The target was a DUF3562 domain-containing protein from Microbacterium. Its binding site comprised a mostly helical surface and an adjoining loop, and the binder was an antibody Fv.

Target sequence: MTREIPDEDVVFAEIADRLRERYPQASPDDIRTAVDSARQHFGGAKVRDFVPVLVEREARAFLDRSR

Starting Fv: VH: QVQLPESGPRLVKPSETLSLTCSVSGESINANDAGWTWIRQHPGKGLEWIGNIYQGNITIYSPSLKTRLTISIDTSKNQFYLRLNSATAADTAVYYCARERLISNPSGYKTLVIDVWGQGTTVTVSS VL: DIVMTQSPLSLPVTPGEPASISCRSSQSLWASKGNNELDWYLQKPGQSPQLLIYLASNRFSGVPDRFSGSGSGTYFTLKISRVEAEDVGVYYCMQADGTTLTFGQGTKVEIK

The predicted pose of the binder on its target:
Amino acid sequence: MTREIPDEDVVFAEIADRLRERYPQASPDDIRTAVDSARQHFGGAKVRDFVPVLVEREARAFLDRSR
Amino acid sequence: QVQLPESGPRLVKPSETLSLTCSVSGESINANDAGWTWIRQHPGKGLEWIGNIYQGNITIYSPSLKTRLTISIDTSKNQFYLRLNSATAADTAVYYCARERLISNPSGYKTLVIDVWGQGTTVTVSS
Amino acid sequence: DIVMTQSPLSLPVTPGEPASISCRSSQSLWASKGNNELDWYLQKPGQSPQLLIYLASNRFSGVPDRFSGSGSGTYFTLKISRVEAEDVGVYYCMQADGTTLTFGQGTKVEIK
Repeated sequence: MTREIPDEDVVFAEIADRLRERYPQASPDDIRTAVDSARQHFGGAKVRDFVPVLVEREARAFLDRSR
Repeated sequence: QVQLPESGPRLVKPSETLSLTCSVSGESINANDAGWTWIRQHPGKGLEWIGNIYQGNITIYSPSLKTRLTISIDTSKNQFYLRLNSATAADTAVYYCARERLISNPSGYKTLVIDVWGQGTTVTVSS
Repeated sequence: DIVMTQSPLSLPVTPGEPASISCRSSQSLWASKGNNELDWYLQKPGQSPQLLIYLASNRFSGVPDRFSGSGSGTYFTLKISRVEAEDVGVYYCMQADGTTLTFGQGTKVEIK
């Protein structure tokens, strides 16, 4: 394995996978919407290592409300 | 060693703004893997989270305080601030600033934890 | 809001005894297998809080191995295998599953 830093798209794909596991009744569209809206809230910049953690937390909150 | 001294007036009159400063030393407030946190503790009571700020002016506030609360950052001074408008006696507490930092467990899952706390400063809201 | 409920609220102990503190959340803190967004803090008398355990079961750097955390979903436990005098203080669980952070009420551990 020669990859030093994961691509941002890989990180958010991993988040989506975890959300599908936790929210098995959520549609693929609901998962995508939760992740995309949270990414938009925390900006499009790729500079901050904390952003994926915040996105995942907000996506969980979003999915909890839509149930 | 990261240190987070809190400073500001210790007595605040009702209806005025409670204002505190956290001075960050030993690390840049711009760190890519950190956030900055305010927490308070009322007399004889437990801990209450107030809010977080991250570089890029990203803020997350406690819902119960959100309408009165502003947290801000000044990267040139390596400081972040708490302003709580319309103070009442219910705002009397010890106020802590703290660092939230990115951490991984052995399996590679990443989260943010509050790993460094200031010493705390007591603010009394009284006539 | 995620409500965090600790039990007991007061825990008198004799040095050398084990201690166990529980924390329940009003909703699941499960992020993925083996990963729950639940942290434990200790506030010793006259001191600021300090992190003990993160992600339910991982000891933070410098924390003695007599402290251990376990649990998943909505129920979590902090154990001290042999309480020492320096372990007195108030223990708090905290959830970081949602966008907001919530502490439990605290459990006061004291020498009886």

All structures and binding outcomes here were computed, not measured. Numbering runs sequentially along each chain; antibody residues are labelled heavy-chain or light-chain, and unlabelled residues belong to the target. Each candidate was compared with the parent sequence, the best design up to that point, and its replacements were kept only where stated.

The first candidate combined heavy-chain L112Y with light-chain S32D. The leucine had rested against target F50, V53 and L54, and the serine against R18. With these replacements, predicted affinity fell sharply. The tyrosine no longer reached L54, and heavy-chain N32 lost its backbone hydrogen bonds to D49 and F50. A large polar ring may have shifted the fit, although the aspartate, still against R18, could also have contributed.

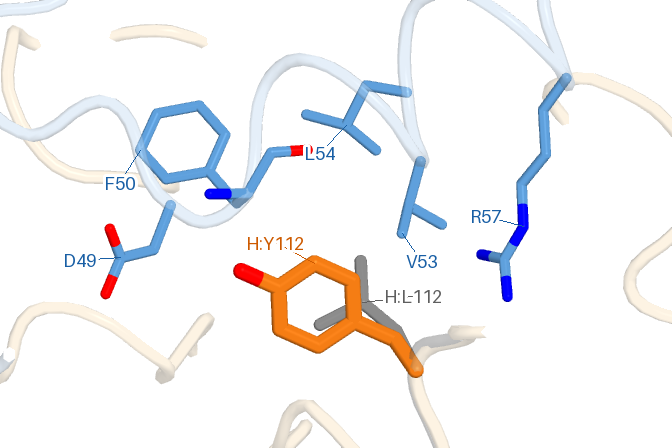
Heavy-chain L112Y near target F50, V53 and L54, with the old side chain gray, the new one orange and target residues blue. Here and below, any dashes link polar atoms that lie close in one sampled model; the discussion ignores those that don't recur across predictions.

Heavy-chain G56L/L112F changed the same leucine along with a glycine that had no stable target contact. This was probably a much worse binder. No reliable bound arrangement emerged, so contacts could not explain the result.

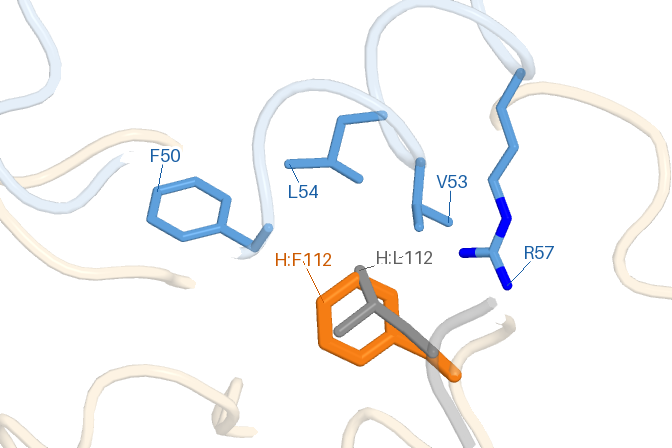
Heavy-chain L112F with target F50, V53, L54 and R57.

Light-chain D97F/G98H replaced an aspartate that formed salt bridges with target R22 and R60 but lay near D64, and a glycine that grazed R57. Given these replacements, the Fv was predicted to bind better, and it became the parent sequence. The phenylalanine lay against both arginines, while the histidine met R60 and A61 and hydrogen-bonded to D64. Added packing and relief of repulsion from D64 plausibly outweighed the lost salt bridges.

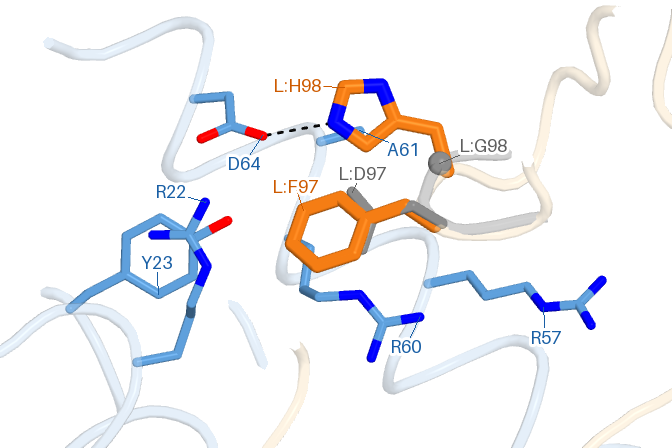
Light-chain D97F/G98H with target R22, R60, A61 and D64.

Heavy-chain L112F was next paired with light-chain F97L, altering the leucine on target F50, V53 and L54 and the phenylalanine on R22 and R60. The predicted effect on binding was neutral. The new ring retained the hydrophobic contacts, and the new leucine kept R60 but not R22. This tolerance suggested that heavy-chain G56L had been the main liability in the second candidate.

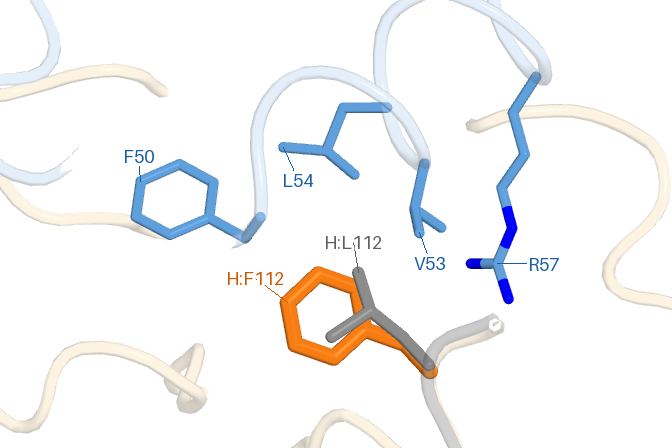
Heavy-chain L112F beside target F50, V53, L54 and R57.

Heavy-chain N32D/Q55P faced the target loop, where the asparagine had made backbone hydrogen bonds with D49 and F50, and the glutamine had bonded to the V47 backbone. Through these changes, computed affinity rose, and both were carried forward. The aspartate preserved the asparagine's backbone bonds and added salt bridges to K46 and R48, while the proline nestled against R48 and F50. Complementary charge and the rigidity of proline may both have helped.

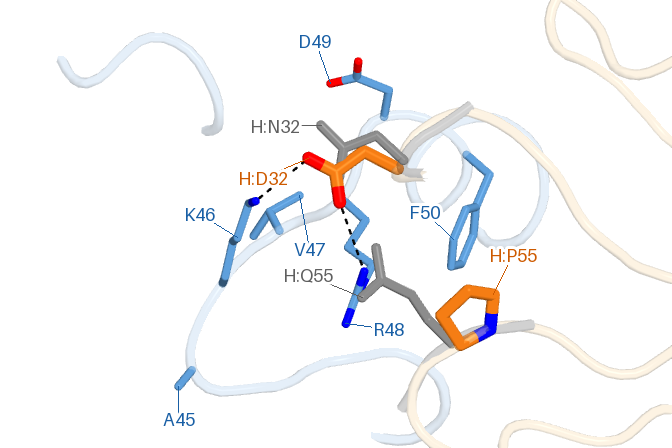
Heavy-chain N32D/Q55P with target K46, V47, R48, D49 and F50.

Heavy-chain G56Y and light-chain F97Q replaced a glycine that now skimmed target R48 and the ring against R22 and R60. The result was likely a far weaker binder. The tyrosine hydrogen-bonded to R48, but heavy-chain N30 and P55 lost hold of that arginine; the glutamine bonded to R60 but left R22. Crowding at the loop was a plausible cause, perhaps compounded by loss of the ring.

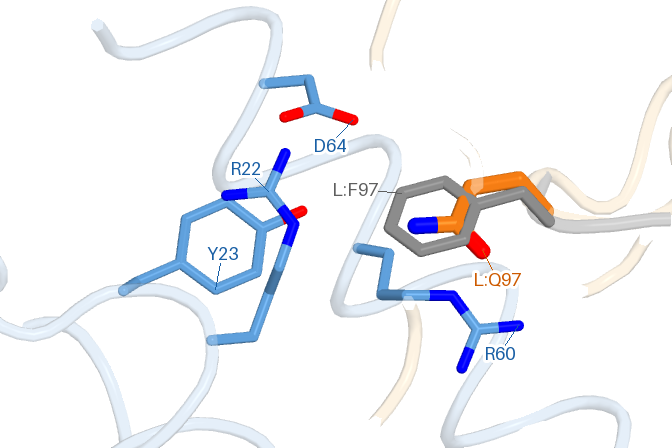
Light-chain F97Q with target R22, Y23, R60 and D64.

Heavy-chain D33E/L102I altered an aspartate at the fringe of target D49 and F50 and a leucine touching D49. With this pair, the Fv was expected to bind less well. Although the isoleucine added contact with F50, the longer glutamate brought negative charge close to D49, and heavy-chain D32 lost its backbone bond to F50. Repulsion may have unsettled the loop contacts.

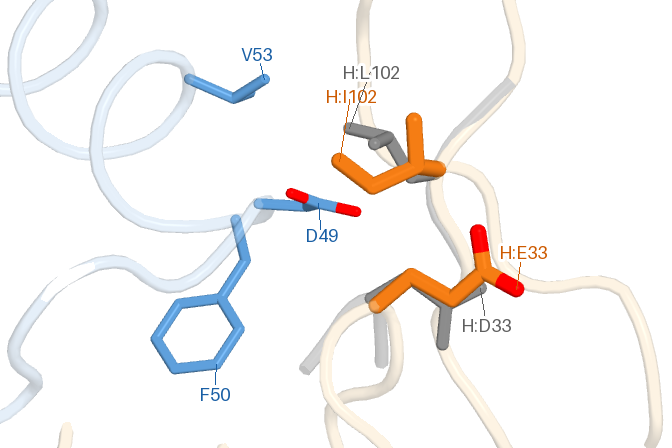
Heavy-chain D33E/L102I with target D49, F50 and V53.

Heavy-chain G56Y was then combined with light-chain S32R, changing the glycine near target R48 and the serine against R18. The modelled effect was strongly detrimental. The tyrosine pressed against G44, A45 and R48, heavy-chain D32 again lost its bond to F50, and the new arginine sat beside positively charged R18. Bulk, repulsion or both could have been responsible.

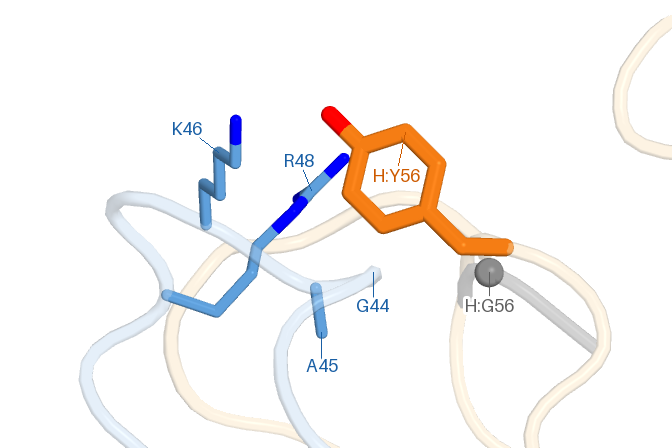
Heavy-chain G56Y with target G44, A45, K46 and R48.

Heavy-chain D32N and light-chain F97Y modified the aspartate bridging to target K46 and R48 and the ring on R22 and R60. With this modification, predicted affinity fell. The asparagine hydrogen-bonded to D49 but could not keep the salt bridges. The tyrosine bonded to R22 and Y23, while light-chain S28 lost its bond to R22. The new hydrogen bonds apparently did not repay these losses.

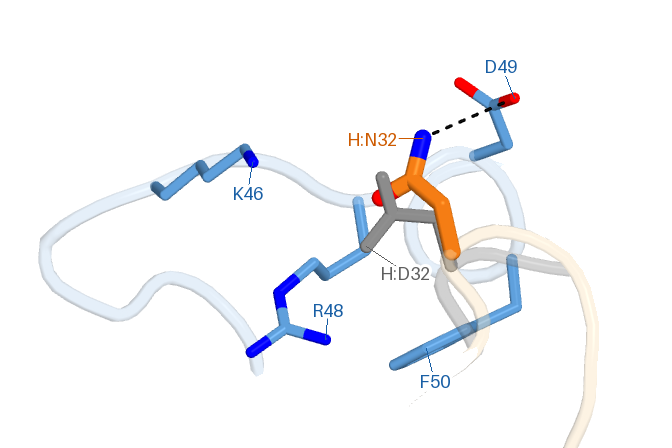
Heavy-chain D32N with target K46, R48, D49 and F50.

Heavy-chain I58L and light-chain W30E replaced an isoleucine on target F42 and a tryptophan lying across E21 and R22. This candidate was probably a poorer binder. The leucine still met F42, but the glutamate kept only the backbone hydrogen bond to R22. Losing the broad indole surface seemed the likelier cause, though neither replacement was tried alone.

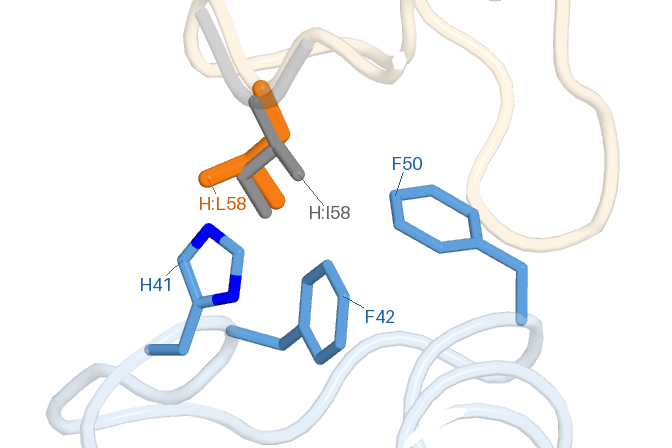
Heavy-chain I58L with target H41, F42 and F50.

Heavy-chain D32R/L112G reversed the charge paired with target K46 and R48 and removed the side chain touching F50, V53 and L54. So altered, the Fv was predicted to bind more tightly, and it became the parent sequence. The arginine formed a salt bridge with D49, the glycine retained the backbone bond to R57, and heavy-chain I58 gained contact with A45 and L54. A new charge partner and extra room may together have let the surfaces settle differently.

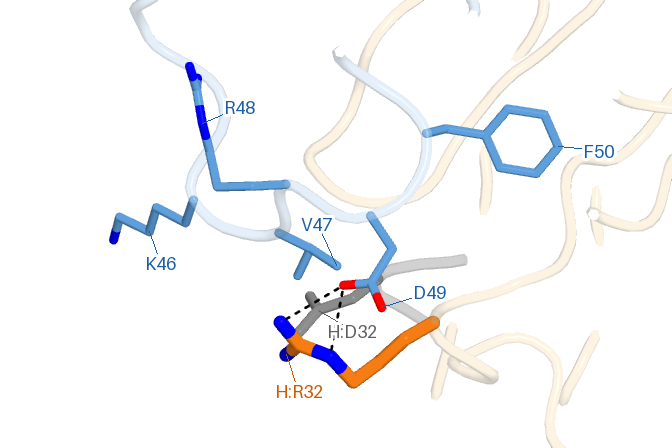
Heavy-chain D32R with target K46, V47, R48, D49 and F50.

Light-chain A96P/F97Y changed an alanine whose backbone bonded to target R57, plus the ring on R22 and R60. The computed effect on binding was neutral. The proline kept the backbone bond, and the tyrosine traded packing on R22 for hydrogen bonds to R22 and Y23, apparently an even exchange. This pointed to heavy-chain D32N as the likelier source of the earlier decline with this tyrosine.

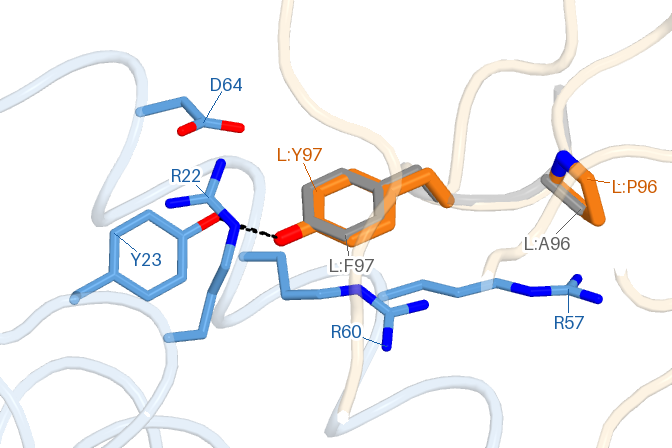
Light-chain A96P/F97Y with target R22, Y23, R57 and R60.

Heavy-chain A34L and light-chain Q27N replaced an alanine that scarcely reached target F50 and a glutamine resting on D64. Through these changes, predicted affinity held steady. The leucine remained marginal to F50, and the shorter asparagine only brushed D64, suggesting that neither position contributed much.

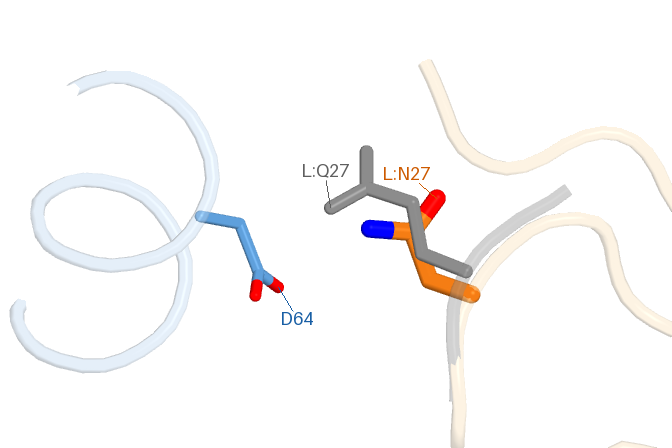
Light-chain Q27N with target D64.

Heavy-chain A34F/I60T changed the same alanine near target F50 and an isoleucine touching F42. This was probably a neutral change. The phenylalanine hardly engaged F50, and the threonine had no lasting target contact, so this particular contact with F42 appeared dispensable.

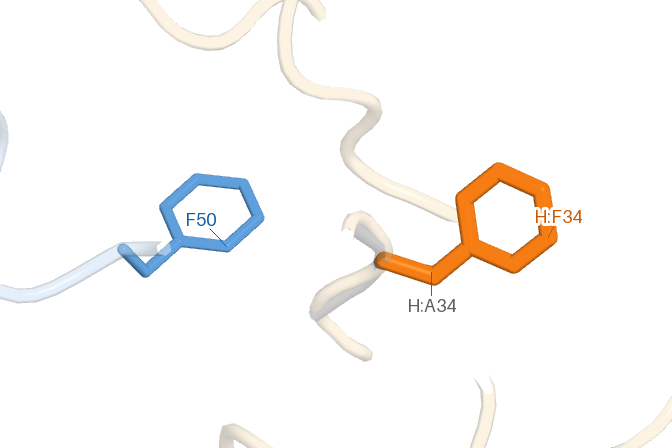
Heavy-chain A34F with target F50.

Light-chain S32A/F97R replaced the serine against target R18 and the ring against R22 and R60. Given this pair, the Fv was expected to bind worse. The alanine still touched R18. The arginine gained a salt bridge to D64 and a hydrogen bond to Y23, but its charge lay close to R22 and R60, which probably offset those gains.

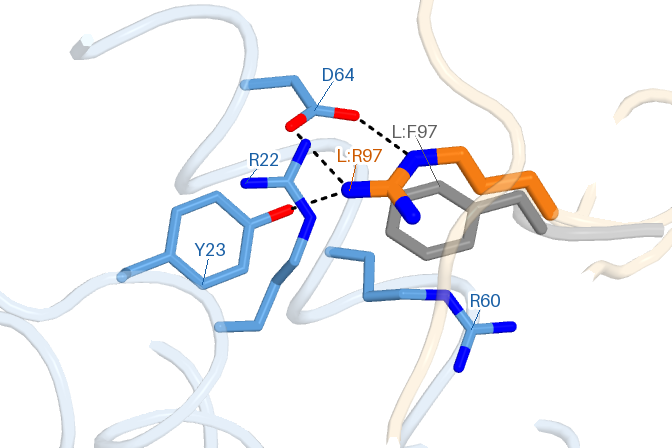
Light-chain F97R with target R22, Y23, R60 and D64.

Heavy-chain Y109W accompanied light-chain F97K. The tyrosine had touched target R18 and hydrogen-bonded to R60, while the phenylalanine had covered R22 and R60. The predicted effect was detrimental. The tryptophan kept R18 but lost the bond to R60, and the lysine bridged to D64 while sitting near R22. Repulsion again offered an explanation, as did the missing hydroxyl.

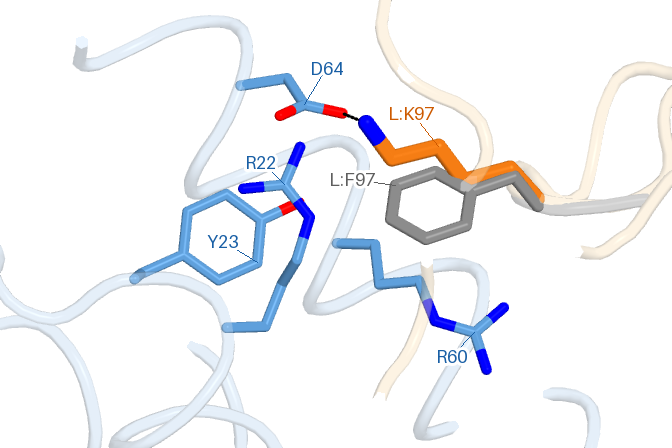
Light-chain F97K with target R22, Y23, R60 and D64.

Heavy-chain A34Q/P55Q altered the alanine bordering target F50 and the proline that now rested on V47. With these replacements, modelled affinity declined. The first glutamine merely grazed F50, and the second made no persistent contact. Since other large residues had been tolerated in place of the alanine, losing the proline was the more likely cause.

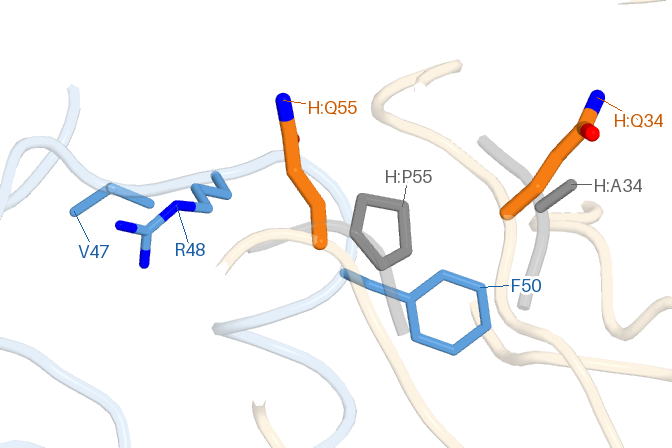
Heavy-chain A34Q/P55Q with target V47, R48 and F50.

Heavy-chain D33Q/G56S replaced an aspartate in faint contact with target F50 and a glycine just reaching A45 and K46. Binding was probably about the same. The glutamine hydrogen-bonded to D49, and the serine touched A45 and bonded to the backbone of K46 and V47. These bonds may only have repaid the cost of displacing water from polar groups.

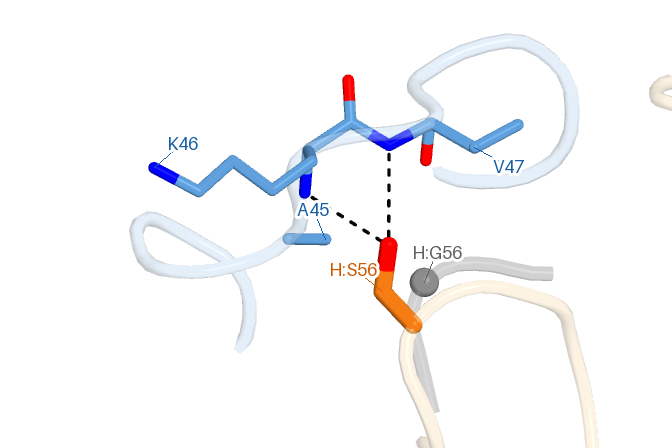
Heavy-chain G56S with target A45, K46 and V47.

The best design overall was the candidate that introduced heavy-chain D32R/L112G. Relative to the starting Fv, it carried heavy-chain N32R/Q55P/L112G and light-chain D97F/G98H. It was predicted to bind far better than the start, through a confidently modelled interface.

Final Fv: VH: QVQLPESGPRLVKPSETLSLTCSVSGESINARDAGWTWIRQHPGKGLEWIGNIYPGNITIYSPSLKTRLTISIDTSKNQFYLRLNSATAADTAVYYCARERLISNPSGYKTGVIDVWGQGTTVTVSS VL: DIVMTQSPLSLPVTPGEPASISCRSSQSLWASKGNNELDWYLQKPGQSPQLLIYLASNRFSGVPDRFSGSGSGTYFTLKISRVEAEDVGVYYCMQAFHTTLTFGQGTKVEIK

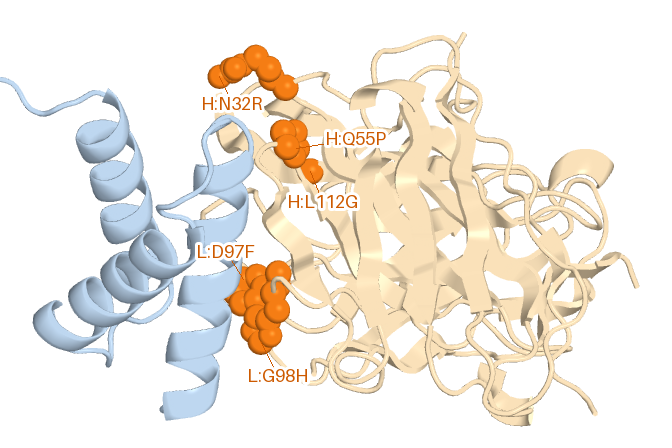
The final complex, with the target pale blue, the binder pale orange and side chains that differ from the start as orange spheres.

Against target R22, R60 and D64, the predictions favored an uncharged packing residue at light-chain 97, with phenylalanine retained and leucine or tyrosine apparently tolerated, beside a hydrogen-bonding histidine at light-chain 98. They also favored keeping aromatic light-chain W30 against E21 and R22, and heavy-chain Y109 against R18 and R60. Target R57 remained held by a salt bridge from heavy-chain E100 and by the backbones of heavy-chain G112 and light-chain A96.

At the target loop, the predictions favored proline at heavy-chain 55 and a charged residue with an opposite partner at heavy-chain 32, the best combination being arginine facing D49 together with glycine at heavy-chain 112. Nearby, heavy-chain Y54, I58 and L102 covered the hydrophobic patch of F42, F50, V53 and L54.

The predictions disfavored bulky residues at heavy-chain 56, charge of either sign at light-chain 97, and possibly charge at light-chain 32, glutamate at heavy-chain 33 and tyrosine at heavy-chain 112. Because replacements always came in pairs, each single-position preference remained an inference.